Scientist: The surface this nanobody covers is an acidic patch of strands, loops and helix on a YraN family protein from Slackia.

The target sequence is: MCNNSLFEKAVKASARFLERRGYEVAEQNWSPEGSDESVPLIAYDDDTLVFIDVKVRNGAEGFAPEAETDREAMEVLAAKYLAETDVDPDFRVRFDIISMMVIAESRALLRHHINAFSEAA

The starting nanobody is: QVQLVESGGGLVQAGGSLKVSCAASGRRISIYIVAWFRQAPGKEREFVSGIKRGGGTEYADSVKGRFTISRDNTKNTVSLQMDSLKPEDTAVYYCAATAEALPVLPLPEDYKYWGQGTQVTVSS

What holds the two together?

Colleague: Numbering runs sequentially along each chain, with no antibody scheme. Binder Y32 and Y113 hydrogen-bond to target E24, while binder R28, R53 and K112 form salt bridges with target D46, D86 and E19, respectively. All structures and rankings here are computer predictions, not measurements.

Scientist: With that design as the reference, what does A99F in CDR3 do?

Colleague: It ranks far worse. The alanine sits against target strand residues E24 and A26, and with phenylalanine no reliable complex is predicted. The ring probably lacks room.

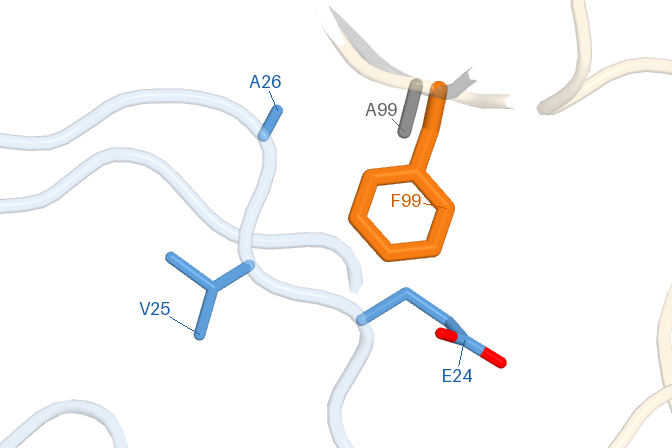
A99F beside target E24, V25 and A26, with the old side chain gray, the new one orange and target residues blue. Throughout, dashed lines are the polar contacts of just the one model drawn; the discussion ignores those that don't recur across predictions.

Scientist: What about R28G/A99S/Y113V?

Colleague: Far worse, with no dependable binding arrangement. Glycine cannot keep R28's salt bridge to target D46, valine cannot keep Y113's hydrogen bond to target E24, and serine adds polarity at snug position 99. Any of these could be responsible.

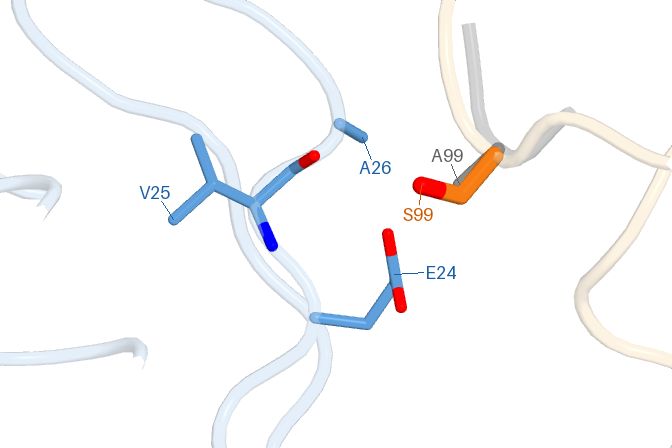
A99S, overlaid on the reference pose, near target E24, V25 and A26.

Scientist: And S30G/I31L/A99L?

Colleague: That mutant ranks far worse, and its placement is uncertain. In CDR1, S30 only grazes target F91, but I31 nestles against target E24, Y44 and F91. Leucine branches differently there and adds bulk at 99, so poor fit is plausible at either site.

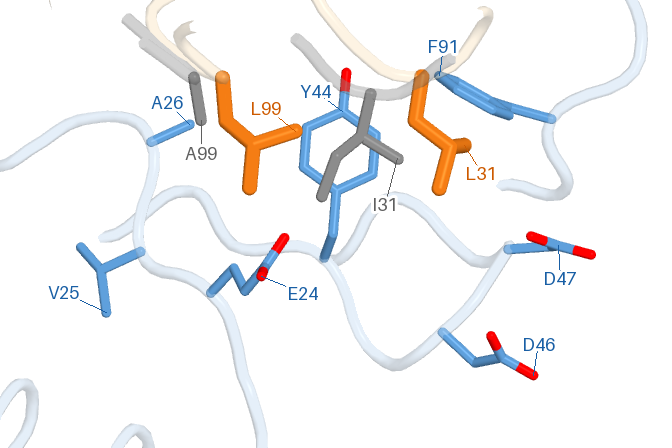
A99L and I31L with target E24, A26, Y44 and F91.

Scientist: How does I31P/Y32F/Y113N fare?

Colleague: It ranks far below the reference, without a convincing complex. Both tyrosine hydroxyls serving target E24 disappear, and proline may distort CDR1. Their effects cannot be separated.

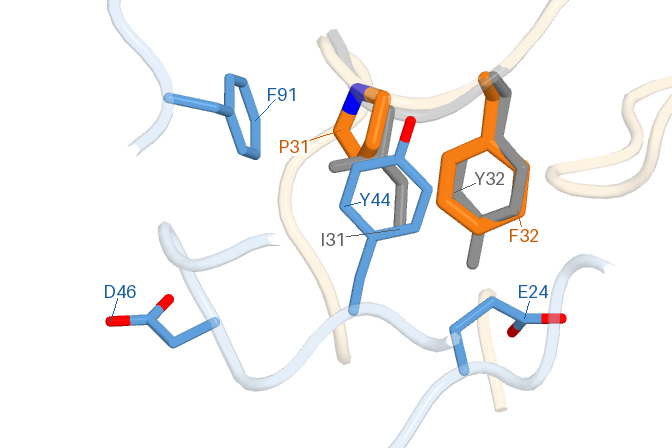
I31P and Y32F, overlaid on the reference pose, near target E24, Y44 and F91.

Scientist: What happens with R27K/A101H?

Colleague: This ranks better and becomes the reference. In CDR1, R27 has a salt bridge to target E24 and hydrogen bonds to the target's G22 and Y23 backbone; lysine only brushes them. In CDR3, histidine keeps alanine's backbone hydrogen bond to target E27 and its contact with T85, but loses Y81. These contacts do not explain the gain.

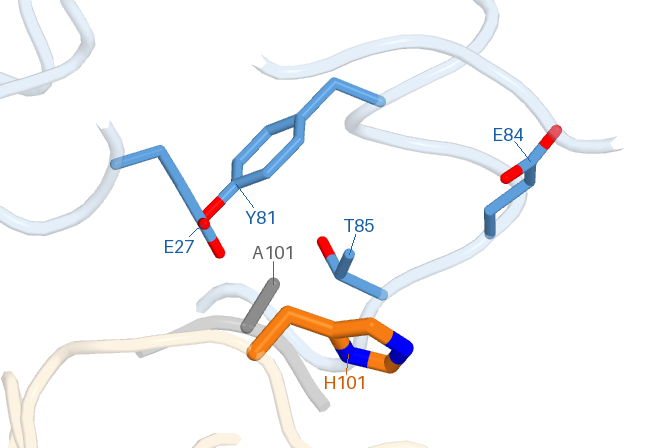
A101H beside target E27, Y81, E84 and T85.

Scientist: What of Y32D/R53N/G54R?

Colleague: The ranking is far worse, and no pose is trustworthy. Aspartate puts a negative charge by target E24. In CDR2, asparagine forfeits R53's salt bridge to target D86, and arginine may disturb the backbone hydrogen bond from G54 to that same residue. All are possible causes.

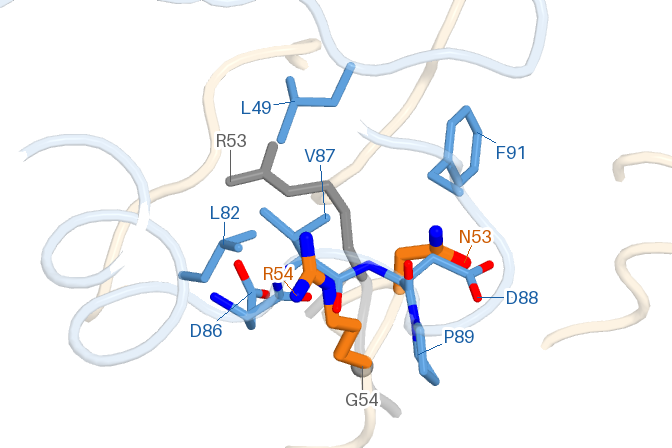
R53N and G54R, overlaid on the reference pose, near target D86, V87 and D88.

Scientist: And I31F alone?

Colleague: Far worse, with no reliable placement on the target. The space that isoleucine fills between target E24, Y44 and F91 seems too tight for an aromatic ring.

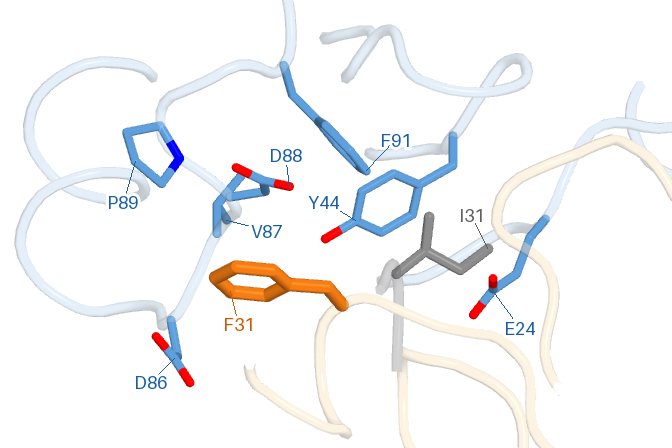
I31F with target E24, Y44 and F91.

Scientist: What does E100Q do in CDR3?

Colleague: It ranks better, so the reference now carries it. Both side chains make only glancing contact with target A26 and E27, but removing a negative charge probably eases repulsion from this acidic surface. Elsewhere, binder K27 settles against target E24, and binder R28 against target D47.

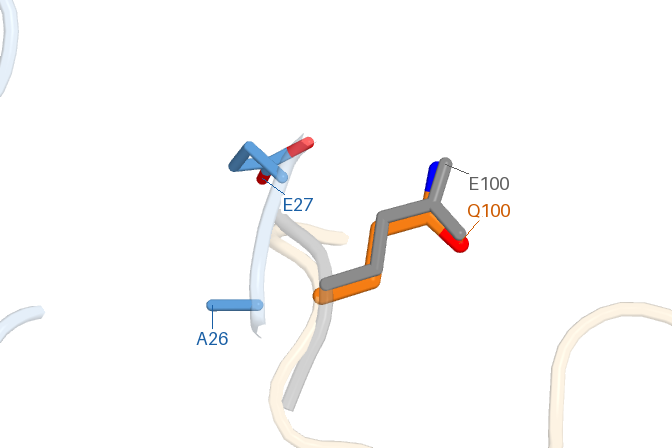
E100Q beside target A26 and E27.

Scientist: What about reverting with H101A?

Colleague: The reversion ranks worse. Alanine keeps the backbone bond to target E27 and the T85 contact, and regains Y81. However, binder I33 and K52 lose touch with target D86, and binder A99 with target Y44. Histidine may help by seating the loops, and it stays.

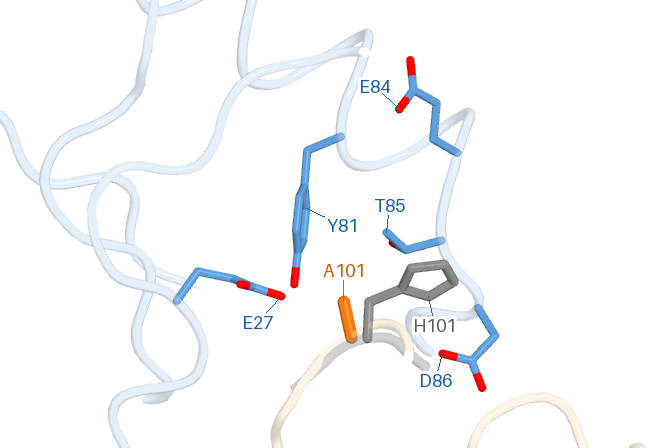
H101A with target E27, Y81, T85 and D86.

Scientist: How about Y32W?

Colleague: Tryptophan ranks worse. Tyrosine lies against target E24 and hydrogen-bonds to it, whereas the larger ring hardly reaches it. A new salt bridge from binder K27 to that glutamate apparently does not compensate.

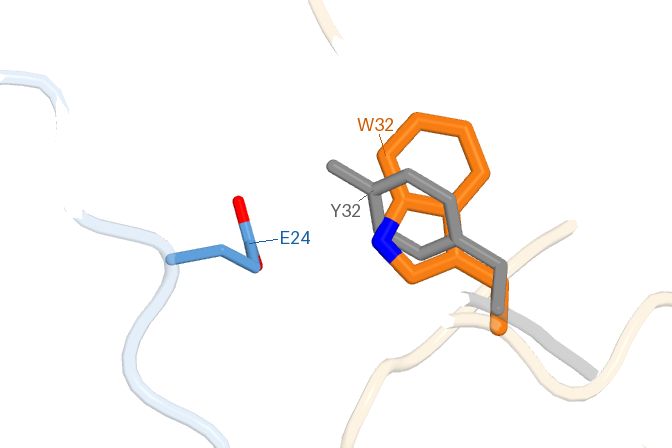
Y32W beside target E24.

Scientist: And I31T/Y113R?

Colleague: That pair ranks far worse and yields no credible complex. Threonine brings a hydroxyl toward target Y44 and F91. Arginine could suit target E24 in charge, but may not reproduce Y113's packing and hydrogen bond. Either substitution could account for the drop.

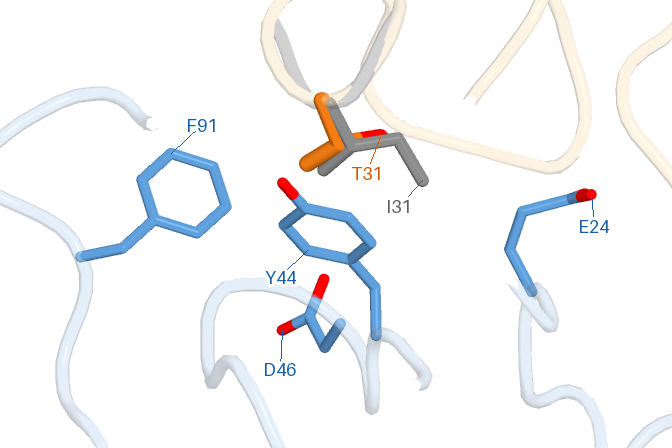
I31T, overlaid on the reference pose, near target E24, Y44 and F91.

Scientist: Where does K27L/Y113V land?

Colleague: Far below the reference, with its position on the target unresolved. Both original residues contact target E24, and the replacements offer it neither a positive charge nor a hydroxyl. Every mutant lacking Y113 so far ranks far worse, though each has other substitutions too.

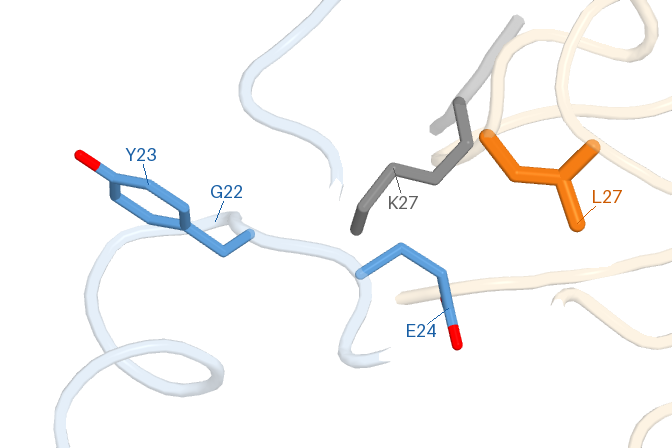
K27L, overlaid on the reference pose, near target G22, Y23 and E24.

Scientist: What comes of I31V/Y32F/K52R?

Colleague: It ranks far worse, although a complex is still predicted. Valine keeps isoleucine's partners, and arginine in CDR2 rests on target D86 as lysine does. Phenylalanine still touches target E24 but cannot hydrogen-bond to it, making it a likely suspect. Elsewhere, binder K27 and R53 gain polar bonds, while binder R28, I33 and A99 lose some packing.

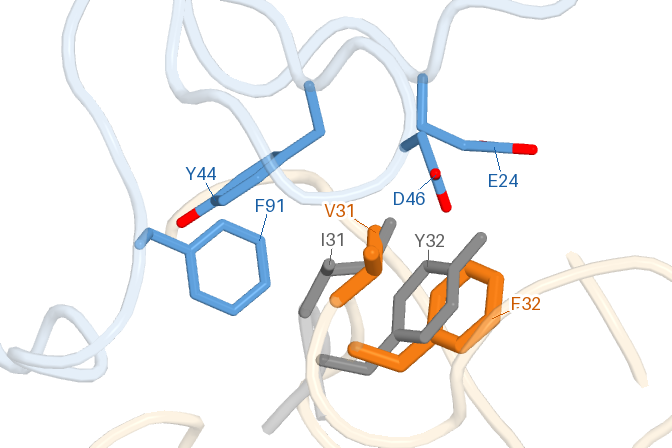
I31V and Y32F with target E24, Y44 and F91.

Scientist: And R53Y/K112F?

Colleague: This mutant ranks far worse, leaving no dependable pose. Neutral rings replace R53, which pairs with target D86, and CDR3's K112, which in the reference pairs with target E19 and E24. Lost charge pairing is a reasonable explanation, though neither site is isolated.

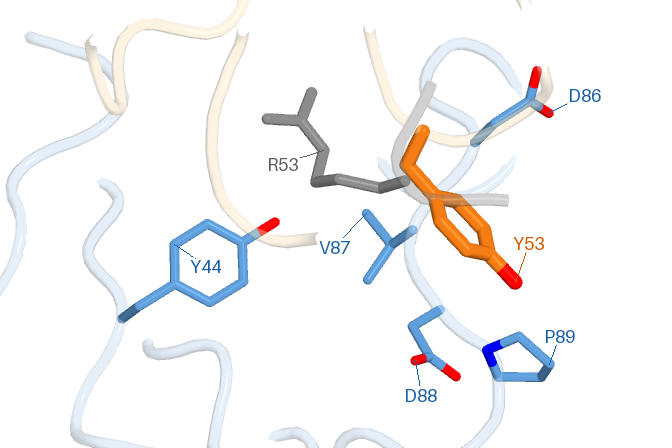
R53Y near target Y44, D86, V87 and D88.

Scientist: What about S30N/I31V/K52R?

Colleague: It ranks better and becomes the reference. Serine in the previous reference rests on target F91; asparagine keeps that contact and adds a hydrogen bond to target D88. V31 and R52 retain their predecessors' partners. Binder R53 gains hydrogen bonds to target Y81 and T85, and framework R71 forms a salt bridge with target D88, while binder K27, I33 and A99 shed some packing.

I31V/K52R also appears in the far worse mutant with Y32F. The contrast suggests that keeping Y32, adding N30, or both make the difference.

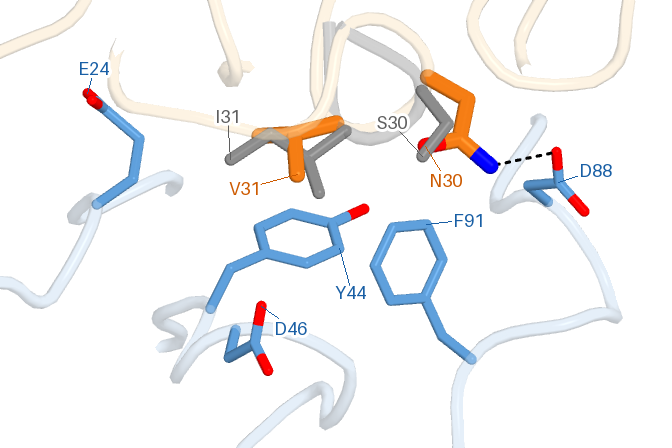
I31V and S30N with target E24, Y44, D88 and F91.

Scientist: Which design is best overall?

Colleague: This latest one, carrying R27K/S30N/I31V/K52R/E100Q/A101H. It ranks far better than the start, with a confidently predicted interface.

Its sequence is: QVQLVESGGGLVQAGGSLKVSCAASGKRINVYIVAWFRQAPGKEREFVSGIRRGGGTEYADSVKGRFTISRDNTKNTVSLQMDSLKPEDTAVYYCAATAQHLPVLPLPEDYKYWGQGTQVTVSS

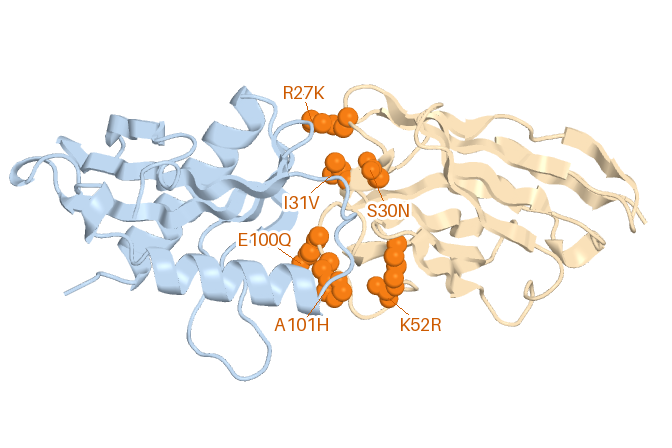
The whole final complex, with the target pale blue, the binder pale orange and side chains that differ from the start as orange spheres.

Scientist: So what does this target want from a binder?

Colleague: The predictions favor hydrogen-bond donors and positive charges placed against its acidic residues. Binder Y32 and Y113 serve target E24. Binder R28 pairs with target D46, R53 with D86, and K112 with E19 and E24, while binder N30 and R71 engage target D88. Binder G54 bonds to target D86 through its backbone. Much of this support comes from combined substitutions, so individual contributions remain uncertain.

They also favor close fit: isoleucine or valine at binder position 31, against target Y44 and F91, and alanine at 99, against the target strand. Single substitutions support neutral glutamine at 100 and histidine at 101. On these predictions, avoid bulky rings at 31 and 99, a negative charge at 100, and replacements that strip away the tyrosine hydrogen bonds to target E24.